Q: The target is a PqqD family protein from Ignavibacteriota: MSTFFIPENLAVSDSGFLFLPNTGETFSLNEMGRVIFRMLQQKRSEEEIIAEICSEYQVDRSIVSRDVDDFVSQLKNYSLIKVA

The starting antibody Fv has heavy (HC) and light (LC) chains, each numbered sequentially: VH: QVQLQQSDAELVKPGASVKISCKASGYSGLFPRIHWVKQKPEQGLEWIGYINLNTGNTKYNEKFKGKATLTADKSSSTAYMQLNSLTSEDSAVYFCKMDYGGYWGQGTTLTVSS VL: DIVMTQSQKFMSTSLGNRVSVTCKASQNIEDSVAWFQQKPGQSPKTLIYSASNRQSGVPDRFTGSGSGTDFTLTINNVQSEDLAEYFCQQSYSDPLTFGGGTKLEIK

The two are predicted to dock like this:
Amino acid sequence: MSTFFIPENLAVSDSGFLFLPNTGETFSLNEMGRVIFRMLQQKRSEEEIIAEICSEYQVDRSIVSRDVDDFVSQLKNYSLIKVA
Amino acid sequence: QVQLQQSDAELVKPGASVKISCKASGYSGLFPRIHWVKQKPEQGLEWIGYINLNTGNTKYNEKFKGKATLTADKSSSTAYMQLNSLTSEDSAVYFCKMDYGGYWGQGTTLTVSS
Amino acid sequence: DIVMTQSQKFMSTSLGNRVSVTCKASQNIEDSVAWFQQKPGQSPKTLIYSASNRQSGVPDRFTGSGSGTDFTLTINNVQSEDLAEYFCQQSYSDPLTFGGGTKLEIK
Repeated sequence: MSTFFIPENLAVSDSGFLFLPNTGETFSLNEMGRVIFRMLQQKRSEEEIIAEICSEYQVDRSIVSRDVDDFVSQLKNYSLIKVA
Repeated sequence: QVQLQQSDAELVKPGASVKISCKASGYSGLFPRIHWVKQKPEQGLEWIGYINLNTGNTKYNEKFKGKATLTADKSSSTAYMQLNSLTSEDSAVYFCKMDYGGYWGQGTTLTVSS
Repeated sequence: DIVMTQSQKFMSTSLGNRVSVTCKASQNIEDSVAWFQQKPGQSPKTLIYSASNRQSGVPDRFTGSGSGTDFTLTINNVQSEDLAEYFCQQSYSDPLTFGGGTKLEIK
């Protein structure tokens, strides 16, 4: 079970805009991205996140797992989350 | 709900290239991954690859690397597949599909004829 | 690559009967199987996801079962509109692969 945390300097809006003051970069999350990001903020496990999305969207677990992995990887690449 | 509309059938000569389109609508709030699938009557279905309409990220079946190139136009929510160096083996029906909700395009028939 | 095998290429039945279409994976793929229906001249339609879950709008006479390597699509009370080809697909690992298909004929 991977554990993630949100960097202290990341500003997050209710609408899903993310801002890194250090670089001035902004990011926009779509609805699915906001759902996943909220669960990461709540420190829910990757397995819990996948299960929730599978139930809500009626889609194969392996497809959801792939999408969550891709999303988390993008967040890590932009330093929007870190592995504990 | 989600609709995937593909471009019309194509008749092309060997050695040419063709670009097939798949326009997505009604998918707001979903992961917009568009897959491409090849169907020949006797060889069944083969997965070509996918493209994320928002990021442009792609993944290919190794069998189709160099044959297929996937691109996307975010402003029109349209995925494209270009097939190069066409031979009779490329004659098939090509489908686009979206993961979430199980949606398929209507198919585009490609005939490569000398 | 994961090979998906549908050993029966053709099946014939009568209205109201029960038929089972089988699909075997070359390795354990957990429940990462979808089933599609394709009528002549049409694009595929998703029936089942995650081995056993019906897609929205699919009649409850279609059921999926199995896990690991052996999967089954069961059609209860076969109707005339069920004349189609049925494919399984694994989504466990890339490249995504399909079974060879099973054509259902209705007497």

A: All structures and binding changes here are computational predictions, unconfirmed by measurement.

Q: What does LC Q55F in CDR-L2 do?

A: It is predicted to improve binding, so this candidate becomes the reference, on which subsequent substitutions are made and judged. The glutamine only grazed target Q58, whereas phenylalanine packs against it, probably helped by its broad ring. Neighbouring LC S56 also gains a hydrogen bond to that residue.

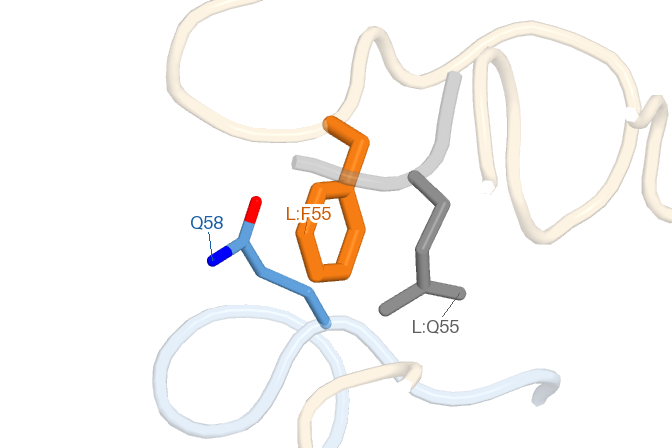
LC Q55F beside target Q58, with the old side chain gray, the new one orange and the target blue. Dashes in these pictures mark polar contacts in a single prediction; the text follows the consensus of the predictions, so the two can differ.

Q: What about HC G29D/P32D/D99Y, in CDR-H1 and CDR-H3?

A: Together they are predicted to stabilize the complex, and all are kept. Where glycine had little contact, HC D29 hydrogen-bonds to target N30 and the E31 backbone, despite the nearby like charge. HC position 32 still lacks steady contact, and HC Y99 packs against target I63 as aspartate did. No single substitution can take the credit.

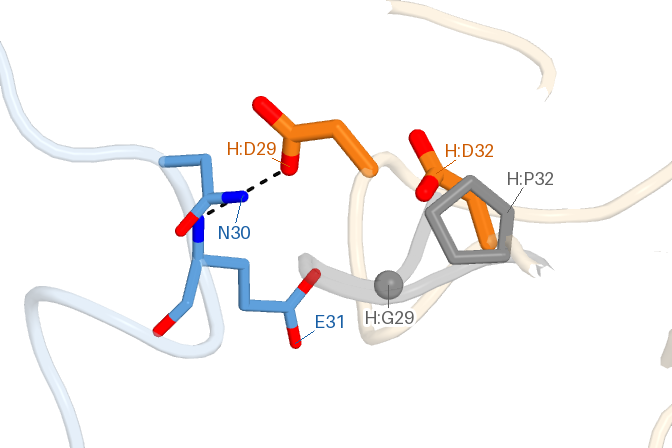
HC G29D/P32D with target N30 and E31.

Q: And HC L53P in CDR-H2 with LC P95L in CDR-L3?

A: This pair is predicted to improve binding and joins the reference. Neither position touches the target steadily, before or after, so the effect may come through loop shape, which proline constrains. HC D29 shifts from target N30 to a backbone hydrogen bond with target E31 and a salt bridge with target R34.

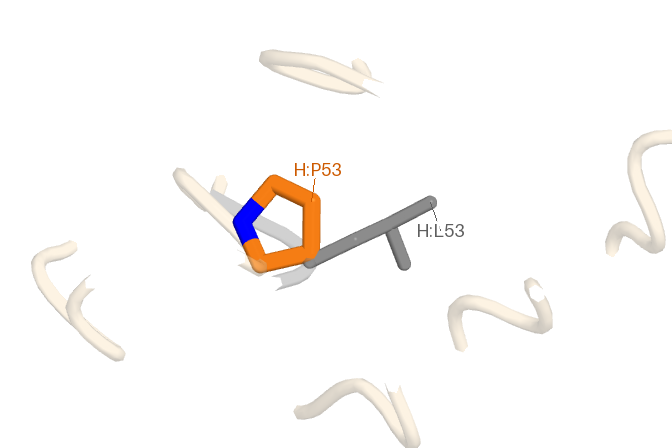
HC L53P, with the old binder laid onto the new pose and no target residue close enough to draw.

Q: How does HC F31K in CDR-H1 fare?

A: It is predicted to impair binding and is dropped. The backbone hydrogen bond to target N30 gives way to glancing contact, and HC L30 loses its packing against target E31 and M32. The ring may help hold this loop in position.

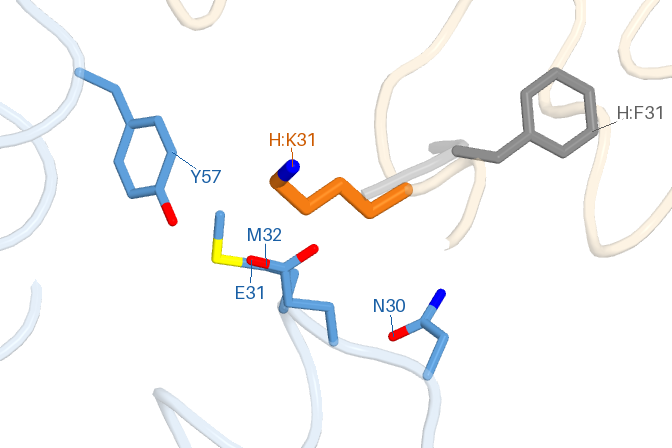
HC F31K with target N30, E31, M32 and Y57.

Q: What happens with HC D29K/G101Y and LC S32P, spanning CDR-H1, CDR-H3 and CDR-L1?

A: The reference stays, as this candidate is predicted to destabilize the complex. Lysine loses the links to target E31 and R34, and proline replaces a hydrogen bond to target S62 with packing. HC Y101 adds packing against target Y57, apparently too little to compensate.

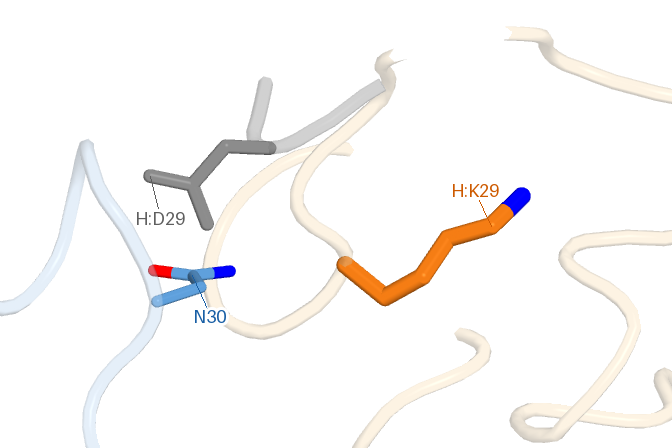
HC D29K near target N30, with the old binder laid onto the new pose.

Q: And LC S93K in CDR-L3?

A: Predicted binding is essentially unchanged, so serine stays. Its backbone hydrogen bond to target R66 fades to a faint contact with lysine, suggesting that this bond contributes little.

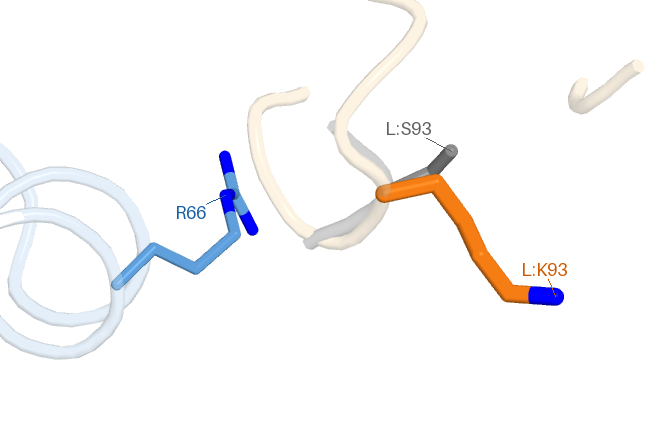
LC S93K beside target R66.

Q: What of HC Y100M in CDR-H3 with LC S56H in CDR-L2?

A: They are predicted to impair binding and are discarded. Methionine occupies much the same hydrophobic patch as tyrosine but loses the hydrogen bond to target D67. Histidine keeps the backbone hydrogen bond to target Q58 but loses the side-chain one. Either loss could matter.

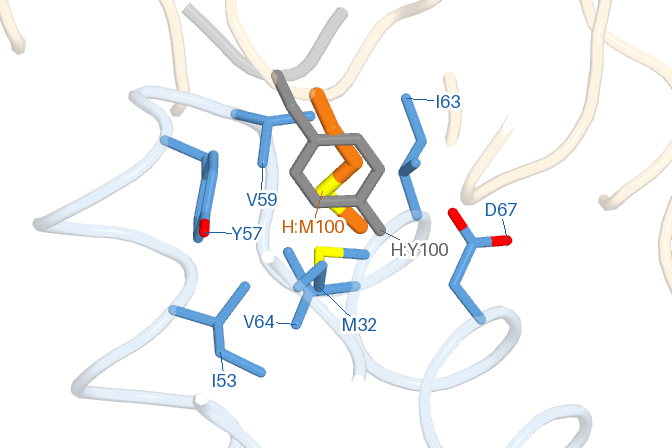
HC Y100M among target M32, I53, Y57, V59, V64 and D67.

Q: How about HC Y100A with LC S32I/V33G in CDR-L1?

A: This candidate is predicted to destabilize the complex severely and is set aside. No reliable pose emerges, so its contacts are unknown. Alanine presumably forfeits much of tyrosine's packing, and isoleucine lacks the hydroxyl for bonding to target S62, but the effects cannot be separated.

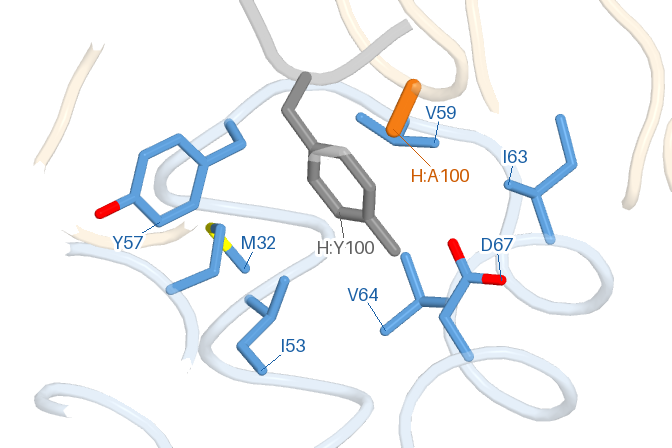
HC Y100A laid onto the earlier design's pose, with target M32, I53, Y57, V59 and D67.

Q: What does HC D29L/L30I do in CDR-H1?

A: It is predicted to impair binding, leaving the reference in place. HC L29 packs against target N30 and M32 but gives up the salt bridge to target R34. HC position 30 trades target E31, M32 and Y57 for F71. The new hydrophobic contacts seem a poor exchange.

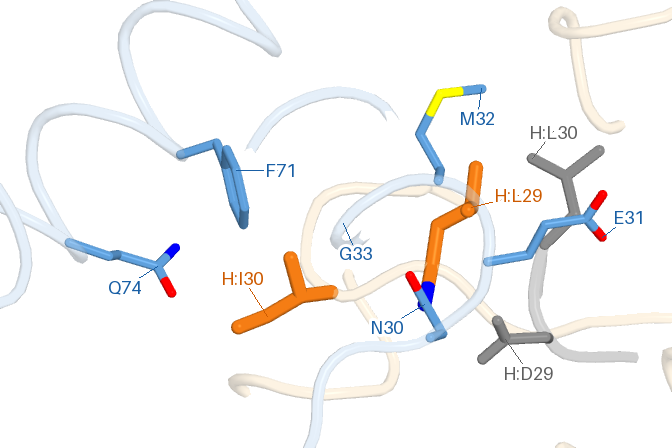
HC D29L/L30I near target N30, E31, M32 and F71, with the old binder laid onto the new pose.

Q: And LC S91K in CDR-L3?

A: Serine stays, because lysine is predicted to impair binding greatly. Serine hydrogen-bonds to target D60 and R66 and nestles against target I63. The candidate cannot be placed with confidence, but lysine is probably too long here, even with an acidic partner nearby.

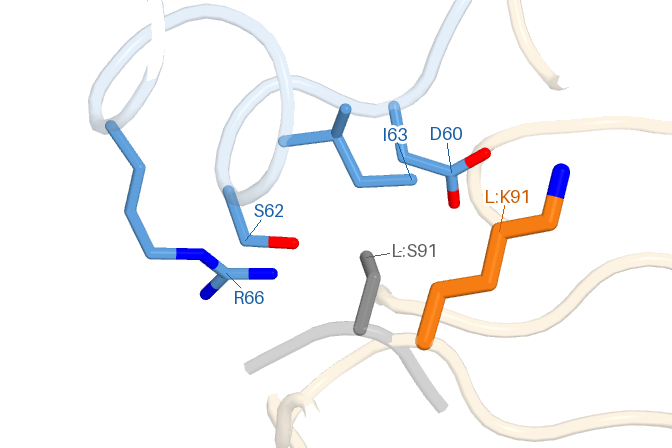
LC S91K with target D60, S62, I63 and R66.

Q: What about LC L96I in the same loop?

A: It is predicted to leave stability about the same and is not adopted. Leucine brushes target R66 and isoleucine brushes target I63, consistent with a conservative swap at a lightly engaged position.

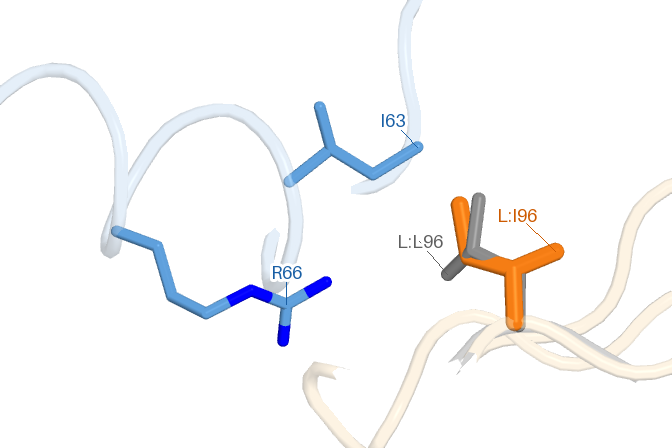
LC L96I near target I63 and R66.

Q: How does the framework substitution LC Y49R fare?

A: It is predicted to destabilize the complex sharply and is dropped. Tyrosine lies against target Q58 and V59, while arginine yields no dependable pose. A flexible, charged side chain may be a poor replacement for that flat packing surface.

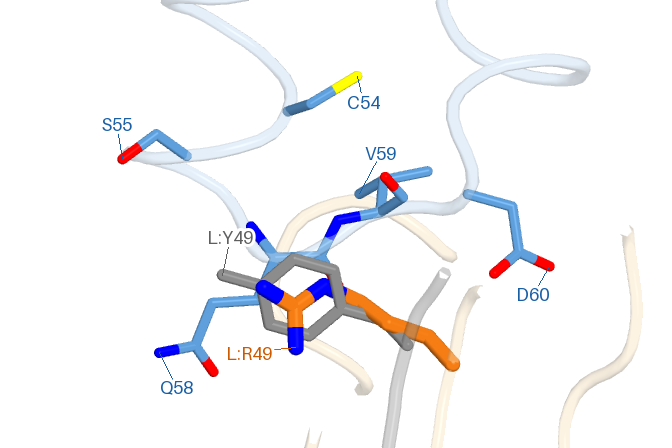
LC Y49R with target C54, S55, Q58, V59 and D60.

Q: And HC Y100F with LC S50R in CDR-L2?

A: Neither is kept, as the pair is predicted to impair binding severely. The pose is uncertain. Phenylalanine lacks the hydroxyl that bonds to target D67, and arginine may crowd the spot where serine hydrogen-bonds to target D60 and the R61 backbone.

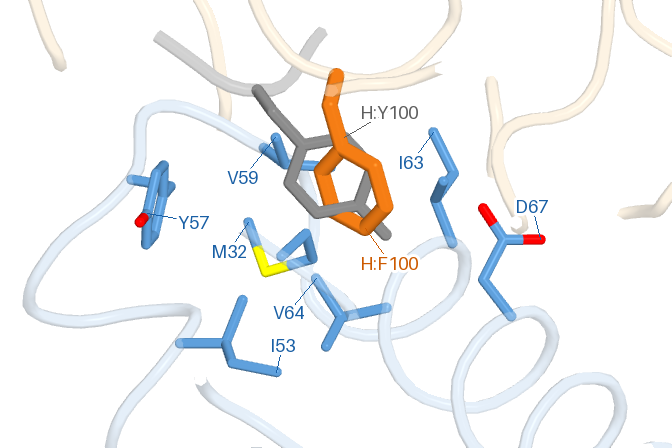
HC Y100F among target M32, I53, Y57, V59 and D67.

Q: What follows from HC D32A/Y99R with LC A34R in CDR-L1?

A: They are predicted to destabilize the complex greatly and are discarded. In the reference, HC D32 hydrogen-bonds to target N30, HC Y99 rests on target I63, and LC A34 skims target D60. Two long, charged side chains may be hard to accommodate, though there is no trustworthy pose to show it.

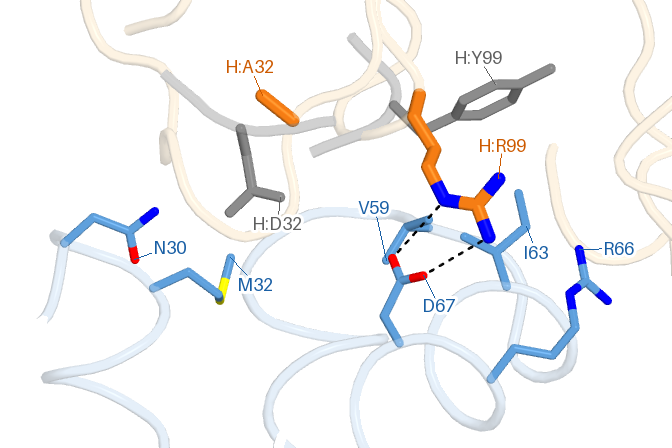
HC D32A/Y99R with target N30, M32, V59, I63, R66 and D67.

Q: And HC R33Y in CDR-H1 with LC Y49S?

A: This candidate is predicted to impair binding by a wide margin, so the reference stands. HC position 33 exchanges its salt bridge with target D67 for a hydrogen bond to target D70. LC S49 still meets target V59, but bonds to the target Q58 backbone instead of packing against that residue. Losing the charge pair and the LC ring may both contribute.

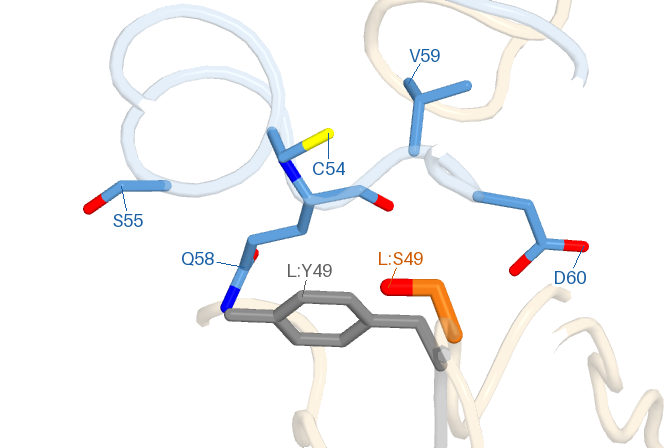
LC Y49S with target C54, S55, Q58, V59 and D60.

Q: Which design is best overall?

A: The one carrying HC G29D/P32D/L53P/D99Y and LC Q55F/P95L. It is predicted to improve binding greatly over the start, with moderate confidence in the modelled interface: VH: QVQLQQSDAELVKPGASVKISCKASGYSDLFDRIHWVKQKPEQGLEWIGYINPNTGNTKYNEKFKGKATLTADKSSSTAYMQLNSLTSEDSAVYFCKMYYGGYWGQGTTLTVSS VL: DIVMTQSQKFMSTSLGNRVSVTCKASQNIEDSVAWFQQKPGQSPKTLIYSASNRFSGVPDRFTGSGSGTDFTLTINNVQSEDLAEYFCQQSYSDLLTFGGGTKLEIK

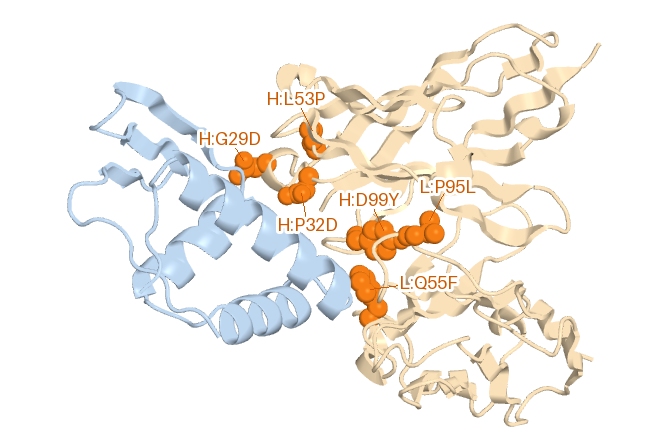
The whole final complex, target pale blue and binder pale orange, with side chains that differ from the start as orange spheres.

Q: What does this target want from a binder?

A: The predictions favor aromatic rings at LC 49 and 55 against target Q58, and a small polar residue at LC 91 beside target D60. Single substitutions support these, along with phenylalanine over lysine at HC 31.

Combined substitutions suggest keeping HC Y100, which both covers the hydrophobic patch around target M32, Y57 and V59 and bonds to target D67. They also point to an acid at HC 29 facing target R34, arginine at HC 33 facing target D67, and serines at LC 32, 50 and 56.

LC 93 and 96 appear to tolerate the swaps tried. Avoid long, positive side chains around target Q58 to I63, and avoid trading salt bridges or side-chain hydrogen bonds for packing alone.